# Minibinder design against a Streptomyces anti-sigma factor antagonist

The target was an anti-sigma factor antagonist from Streptomyces.

Target sequence: MERGRFQVQGEVQSAGIGVVRVSGELDYDGVAALEDAVRSVRALGSHCLLLDLSGLTFMDSSGVNALLKARRDAHVTGGWMRIAGPQPPVLKVIELVGLDQAIPLYNSVSDALEA

Starting binder sequence: DLELIRRLEQNRADIPESQKILDELYKLALKRASGGKRKEVEETHELIMKQLPETYERAKKRIAELRKQPGATGNN

The two are predicted to dock like this:
Amino acid sequence: MERGRFQVQGEVQSAGIGVVRVSGELDYDGVAALEDAVRSVRALGSHCLLLDLSGLTFMDSSGVNALLKARRDAHVTGGWMRIAGPQPPVLKVIELVGLDQAIPLYNSVSDALEA
Amino acid sequence: DLELIRRLEQNRADIPESQKILDELYKLALKRASGGKRKEVEETHELIMKQLPETYERAKKRIAELRKQPGATGNN
């Protein structure tokens, strides 16, 4: 069944922050959808990206590449990127590769919005 | 299909820049690690650096094989 597959939704919050929410497993099949969602919130004028990983259960090397590209895009336009709610398996990958030293992590979307 | 192929090639072209950033983050992660965590950091870095181009090569091969299937595209 496809219900556990990668899903992504993007929206721009009232403060102009692009919130992209993901669930499932982020591998190459999901990277294009993630990129589309990020591009969509940017096209609506958001230069600040909040990536909600609370529904994400797995991330491989293509996912890591996608996060770095999103970070670069936000920083090039003077914005920022923040990550909210990574589950333990994904958090371990983030910490082992050092990604948390390049992208701030928060426990929840609410915390990331108020930072 | 053509848009997917173009995105695959763009993502592949971005790998060297991502690897440069990952190398810098690796140095920072090693600096903060102690004991057994240092080995885990090193092993994860080696794995990610090897896997990143392989993932895109596999996707490219899969797309190419789908385009060769006669039943799927035989008239075009």

All structures and binding outcomes described here came from computational prediction, and none was measured.

## Round 1

For the binder variant with Glu40→Gln, Leu52→Arg and Arg62→Glu, predicted affinity fell sharply relative to the parent, here the starting design. All three changes lay in helix 2. Glu40 and Arg62 had formed salt bridges with target Lys92 and Asp29, respectively, while Leu52 had rested against target Ser61 and Asn65.

The variant could not be placed reliably on the target. Removing the charge pairs and adding a charge at a packed site may both have contributed. The parent was kept.

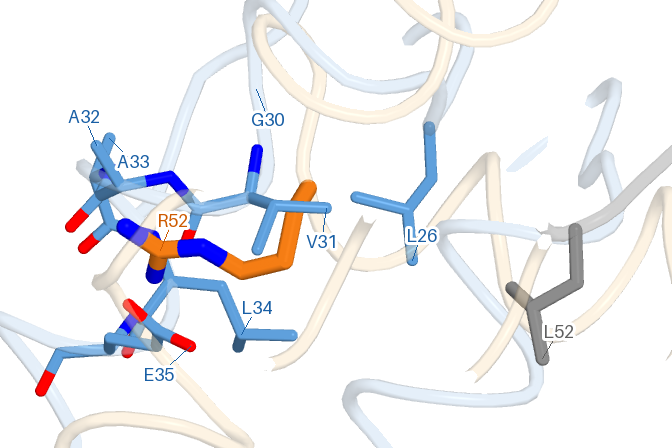
Leu52→Arg overlaid on the parent's pose, with the old side chain gray, the new one orange and target residues, including Val31, Ala32 and Glu35, blue. Here and below, any dashes link polar atoms that lie close in one sampled model; the text goes by what most predictions agree on, which may be fewer bonds.

## Round 2

The Arg7→Ile, Leu25→Tyr, Ala29→Val and Gln51→Tyr variant, set against the parent, was predicted to be a much weaker binder and was dropped. In helix 1, Arg7 had paired with target Asp36, and Leu25 had fitted against target Gly98, Leu99 and Ala102. Tyrosine may have been too bulky for that patch, but no dependable pose emerged to show the new contacts.

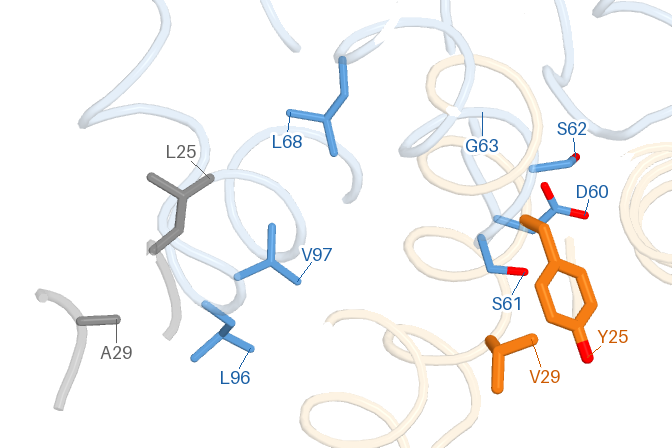
Leu25→Tyr and Ala29→Val overlaid on the parent's pose, with target Ser61, Leu68, Leu96 and Val97.

## Round 3

The Glu17→Thr variant was modelled as a stronger binder than the parent and replaced it. This helix 1 position lay against target Arg72 both before and after. The new contacts appeared on helix 2, where binder Ile48 reached target Val97 and binder Gln51 hydrogen-bonded to target Ser61. The benefit may therefore have come from a small shift in how the binder sat.

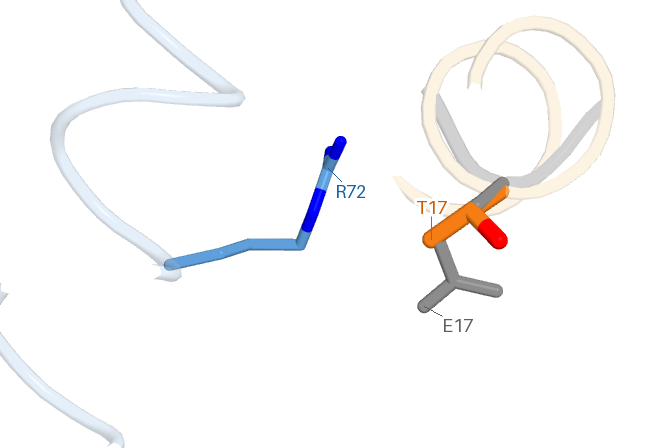
Glu17→Thr beside target Arg72.

## Round 4

The Arg7→Met, Leu8→Ala and Asp14→Asn variant lost a great deal of predicted affinity and was discarded. Along helix 1, Arg7 had made a salt bridge with target Asp36, and Asp14 had paired with target Lys69 and Arg72. Leu8 had no lasting contact in this parent. The variant's placement was uncertain, but neutralizing the two charged residues was a plausible cause.

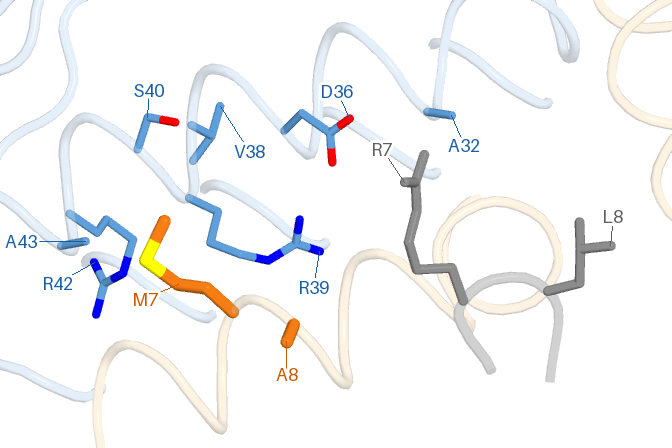
Arg7→Met and Leu8→Ala overlaid on the parent's pose, with target Ala32, Asp36 and Arg39.

## Round 5

The binder with Tyr26→His, Thr44→Met, Ala59→His and Gln69→Lys was expected to bind more avidly than the parent, and all four changes were carried forward. On helix 2, Thr44 had reached only target Leu96, whereas methionine covered target Val93, Leu96 and Val97. A longer, flexible, nonpolar side chain suited this hydrophobic patch, though it was not tested alone.

Binder position 26 still grazed target Val97, position 59 still lay against target Tyr28, and loop position 69 stayed clear of the interface.

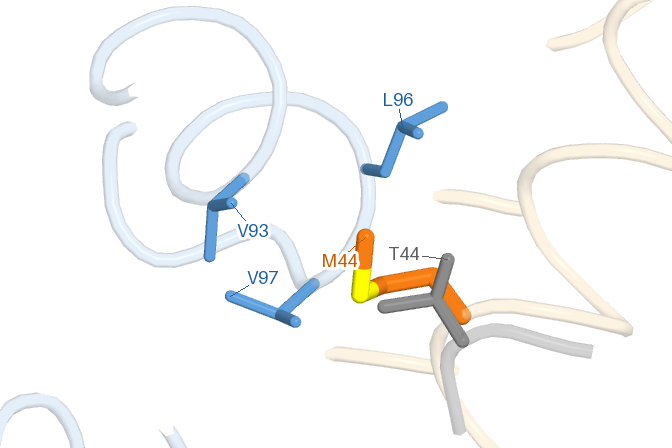
Thr44→Met with target Val93, Leu96 and Val97.

## Round 6

Arg12→Met, Ile21→Glu and Arg67→Lys were flagged for a predicted affinity gain, and the variant became the parent. On helix 1, Ile21 had leaned on target Leu68. Glutamate instead lay along target Arg72 and formed a salt bridge with it. This pairing was the likeliest contributor, since binder positions 12 and 67 had no persistent contact before or after, but the changes were not separated.

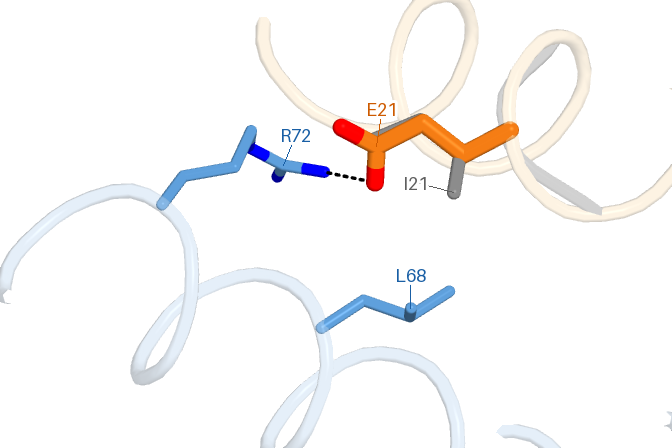
Ile21→Glu with target Leu68 and Arg72.

## Round 7

For the Asn11→His, Leu52→Glu and Arg58→Glu variant, computed affinity fell far below that of the parent, which was retained. His11 kept a hydrogen bond to target Glu35 and met target Val31, but lost asparagine's bond to target Lys69. Glu52 exchanged leucine's packing for a hydrogen bond to target Asn65, while binder Ser18 lost its own bond to that residue. Glu58 stayed against target Tyr28 but gave up the salt bridge to target Asp29. The new contacts apparently did not repay these losses.

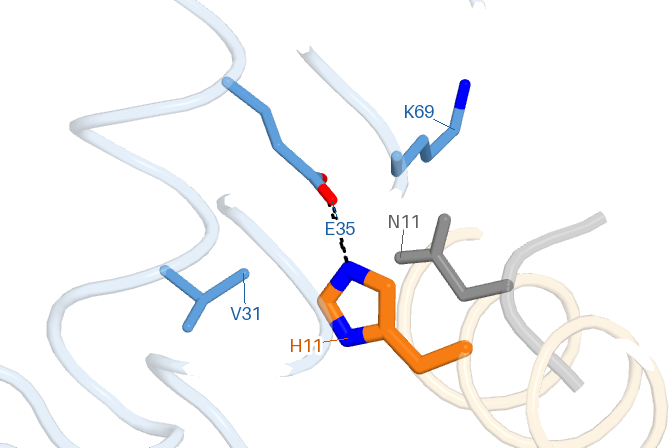
Asn11→His with target Val31, Glu35 and Lys69.

## Round 8

Set against the parent, the Leu25→Met, Glu40→Pro and Leu52→Tyr variant was a far weaker binder in the prediction and was not kept. Leu25 had covered target Gly98, Leu99, Gln101 and Ala102, Glu40 had engaged target Lys92 and Leu96, and Leu52 had met target Ser61 and Asn65. No trustworthy complex was obtained. Proline may have disturbed helix 2, and either leucine replacement may have fitted poorly.

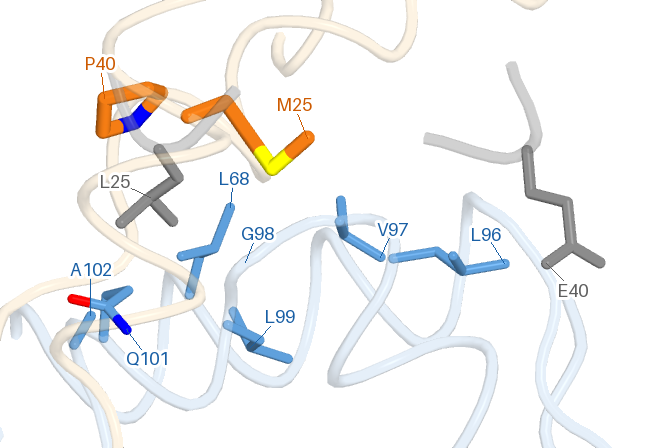
Leu25→Met and Glu40→Pro overlaid on the parent's pose, with target Leu96, Gly98, Leu99 and Ala102.

## Round 9

The Asp14→Gly, Thr17→Val and Glu21→Arg variant was predicted to be a much weaker binder than the parent and was set aside. Asp14 and Glu21 had formed salt bridges with target Lys69 and Arg72, respectively, and Thr17 had also touched that arginine. With no settled pose, the cause could only be inferred: one acid was removed, another became a positive charge facing a basic surface, and glycine may have loosened helix 1.

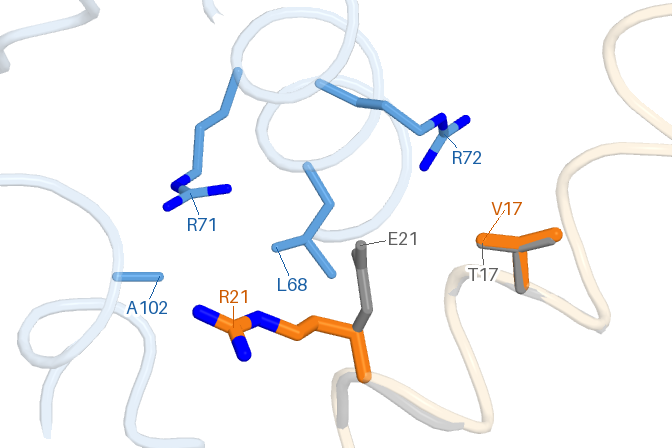
Glu21→Arg and Thr17→Val with target Leu68, Arg71 and Arg72.

## Round 10

The Leu22→Phe, Leu52→Phe and Arg58→Asp variant lost much of its modelled affinity, so the parent stood. Binder position 22 moved from target Leu68 to Val64 and Val97. Phe52 kept target Ser61 but lost Asn65, and Asp58 held neither of arginine's partners, target Tyr28 and Asp29. Binder Thr55 also lost contacts, suggesting that the rings or the charge reversal had displaced helix 2.

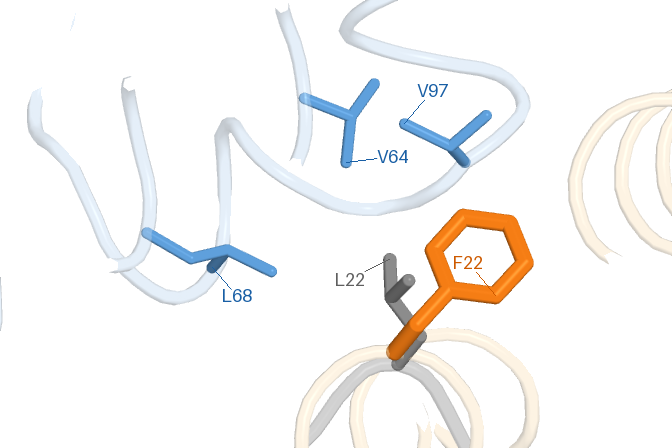
Leu22→Phe with target Val64, Leu68 and Val97.

## Round 11

With Pro16→Lys, Thr17→Val and Pro53→Lys, the binder was expected to hold the target more avidly, and it became the parent. Valine lay against target Arg72 as threonine had, and positions 16 and 53 made no regular contact before or after. Elsewhere, binder Ser18 gained target Leu68 and binder Leu22 gained target Val97, while binder Arg7 and Asn11 lost their links to target Asp36 and Glu35.

Proline interrupts helical hydrogen bonding, so removing one from each helix may have improved the central fit, although no variant isolated that effect.

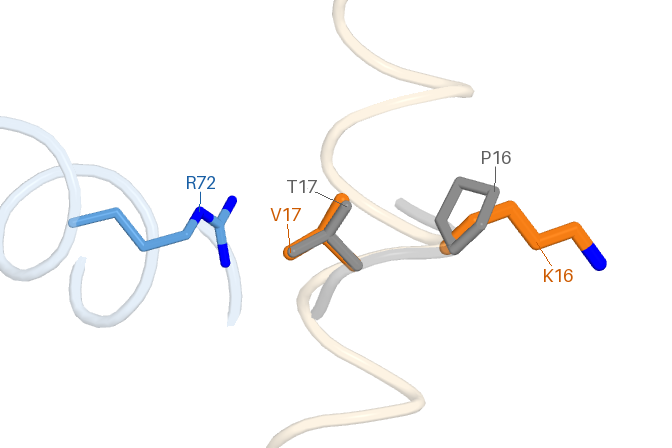
Thr17→Val and Pro16→Lys with target Arg72.

## Round 12

Ile15→Asn was flagged as making no real difference to predicted affinity and was not adopted. Both side chains only brushed target Asn65, which suggested that this helix 1 position was peripheral. Binder Ser18 gained packing against the same target residue without evident benefit.

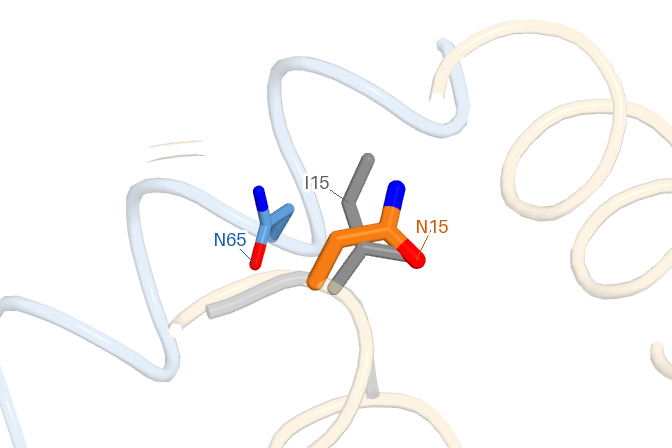
Ile15→Asn with target Asn65.

## Round 13

For the Leu8→Met, Lys37→Arg and Glu40→Lys variant, predicted affinity stayed about level, and the parent was kept. Position 8 lost a marginal contact with target Tyr28, and Arg37 only skimmed target Glu95 and Leu96, where lysine had packed against the leucine. Lys40 still lay on target Leu96 but could not pair with target Lys92, so that salt bridge appeared dispensable.

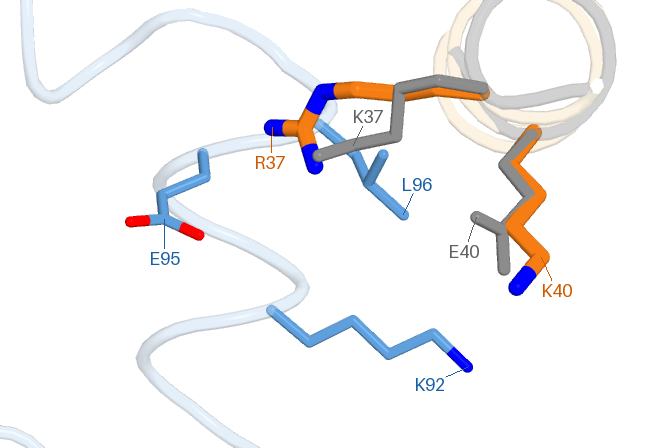
Glu40→Lys and Lys37→Arg with target Lys92, Glu95 and Leu96.

## Round 14

The Leu52→Pro variant, compared with the parent, was computed to be a far weaker binder and was rejected. Leucine had sat against target Ser61 and Asn65, which proline hardly reached. The effect spread to helix 1, where binder Ser18 lost target Asn65 and Leu68, and binder Leu22 lost target Val64. Proline probably both removed packing and distorted helix 2.

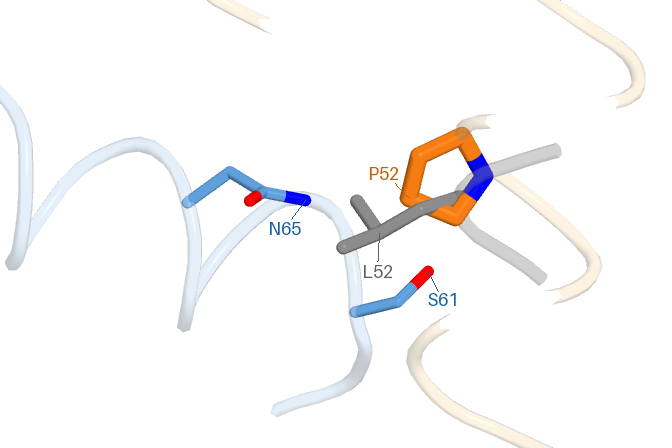
Leu52→Pro with target Ser61 and Asn65.

## Round 15

The Leu8→Arg, Asp14→Glu and Leu52→Met variant was little different from the parent in predicted binding and was not carried forward. Position 8 remained at the fringe of target Tyr28, and Glu14 preserved an acid against target Lys69. Met52 kept target Asn65 while trading Ser61 for Val64. A flexible, nonpolar side chain close to leucine in size thus seemed acceptable there.

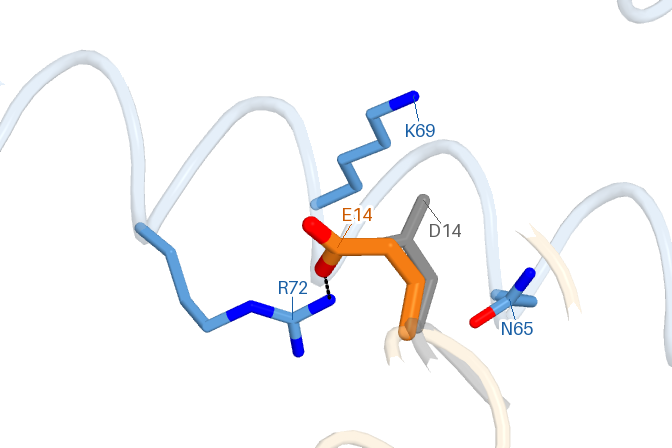
Asp14→Glu with target Asn65, Lys69 and Arg72.

## Round 16

The Val17→Glu, Ser18→Gly and Glu46→Lys variant roughly kept its modelled affinity, leaving the parent in place. Glu17 still lay against target Arg72, and position 46 stayed off the interface. Gly18 gave up serine's hydrogen bonds to target Asn65 and Arg72 and most of its contact with target Leu68. A new salt bridge from binder Glu21 to target Arg71 may have compensated, or serine may have contributed little.

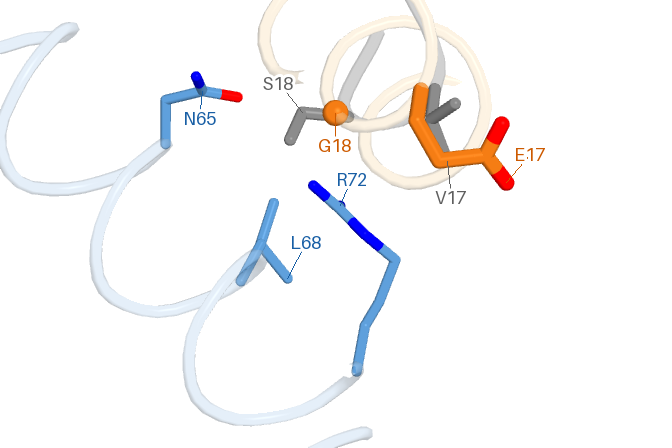
Ser18→Gly and Val17→Glu with target Asn65, Leu68 and Arg72.

## Round 17

The binder with Ile15→Thr, Glu21→Asp and Glu40→Gln was expected to bind about as avidly as the parent, which was retained. Thr15 added a hydrogen bond to target Asn65. Asp21 rested on target Leu68 and maintained the salt bridge with target Arg72, suggesting that either acid could serve. Gln40 kept target Leu96 but lost the pairing with Lys92, again at no apparent cost.

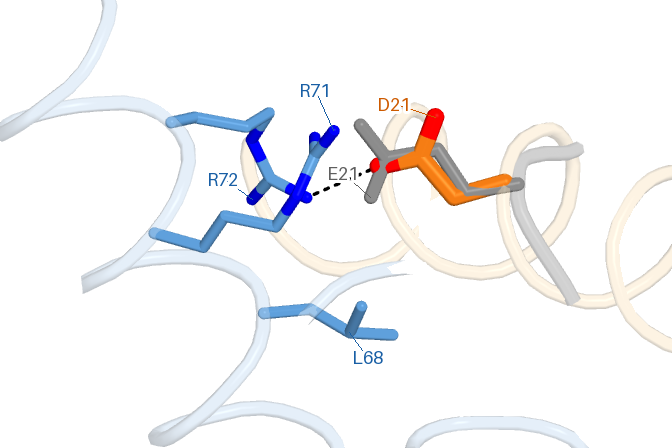
Glu21→Asp with target Leu68, Arg71 and Arg72.

## Round 18

Ile15→Trp, Leu22→Ser and Met44→Ile were flagged for a large predicted affinity loss and were discarded. Trp15 settled against target Asn65, and Ile44 covered target Val93, Leu96 and Val97. Ser22, however, only grazed target Leu68, where leucine had spanned target Val64, Leu68 and Val97. A small polar residue in this hydrophobic site was the most plausible cause, though it was not tested separately.

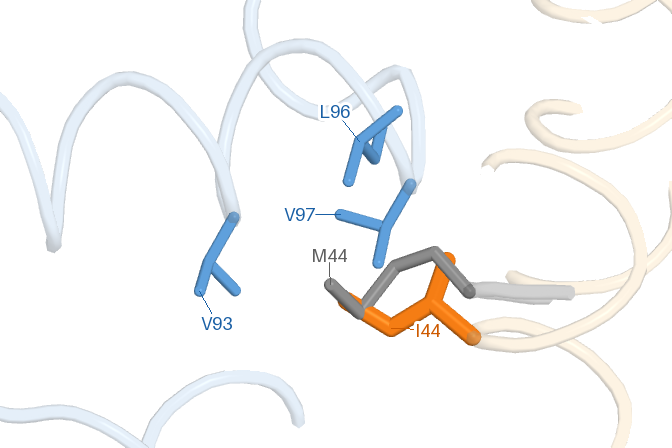
Met44→Ile with target Val93, Leu96 and Val97.

## Round 19

For the Leu22→Trp, Ala29→His and Val41→Thr variant, predicted affinity dropped steeply, and the parent was kept. Trp22 retained leucine's partners and added a hydrogen bond to target Asn65. Positions 29 and 41 had made only glancing contacts. His29 now bonded to target Gln101 and the backbone of Glu95 and Leu96, and Thr41 to the backbone of target Leu96.

These additions did not explain the result. Binder Ser18 lost target Asn65 and Leu68, and binder Leu25 lost target Gln101, so the added bulk may have strained the fit.

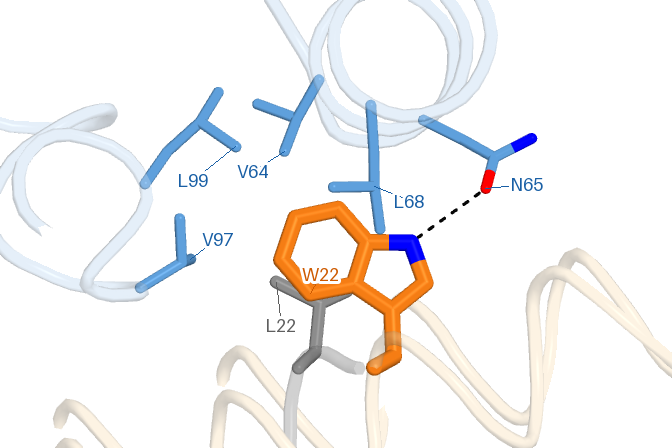
Leu22→Trp with target Val64, Asn65, Leu68 and Val97.

## Final design

The best design came from round 11 and was predicted to bind far better than the start. It carried Arg12→Met, Pro16→Lys, Glu17→Val (by way of threonine), Ile21→Glu, Tyr26→His, Thr44→Met, Pro53→Lys, Ala59→His, Arg67→Lys and Gln69→Lys, and its interface was modelled with confidence.

Final binder sequence: DLELIRRLEQNMADIKVSQKELDELHKLALKRASGGKRKEVEEMHELIMKQLKETYERHKKRIAELKKKPGATGNN

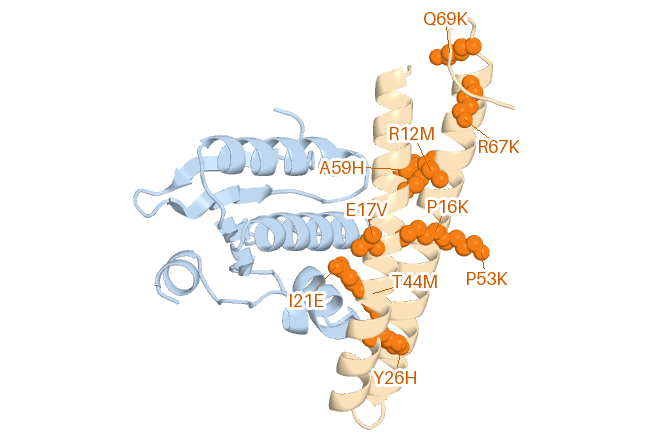
The final complex, with the target pale blue, the binder pale orange and side chains that differ from the start as orange spheres.

## What the target wants from a binder

The predictions favored a center of medium-sized nonpolar side chains: binder Leu22 against target Val64, Leu68 and Val97, binder Leu25 around target Leu99, and binder Met44 on target Val93 and Leu96. Binder position 52, beside target Asn65, accepted leucine or methionine. Nearby, binder Ile48 and Gln51 held target Ser61.

They also favored acids at binder positions 14 and 21, facing target Lys69 and Arg72, with either aspartate or glutamate tolerated. The charge at binder position 40 seemed to matter little.

The predictions disfavored proline within the helices, most clearly at binder position 52. Variants with aromatic rings at 22, 25 or 52, serine at 22, a charge at 52, an acid replacing Arg58, or loss of the acids at 14 and 21 also fared badly, although each carried other changes too. Extra hydrogen bonds brought no predicted gain when the central packing was disturbed.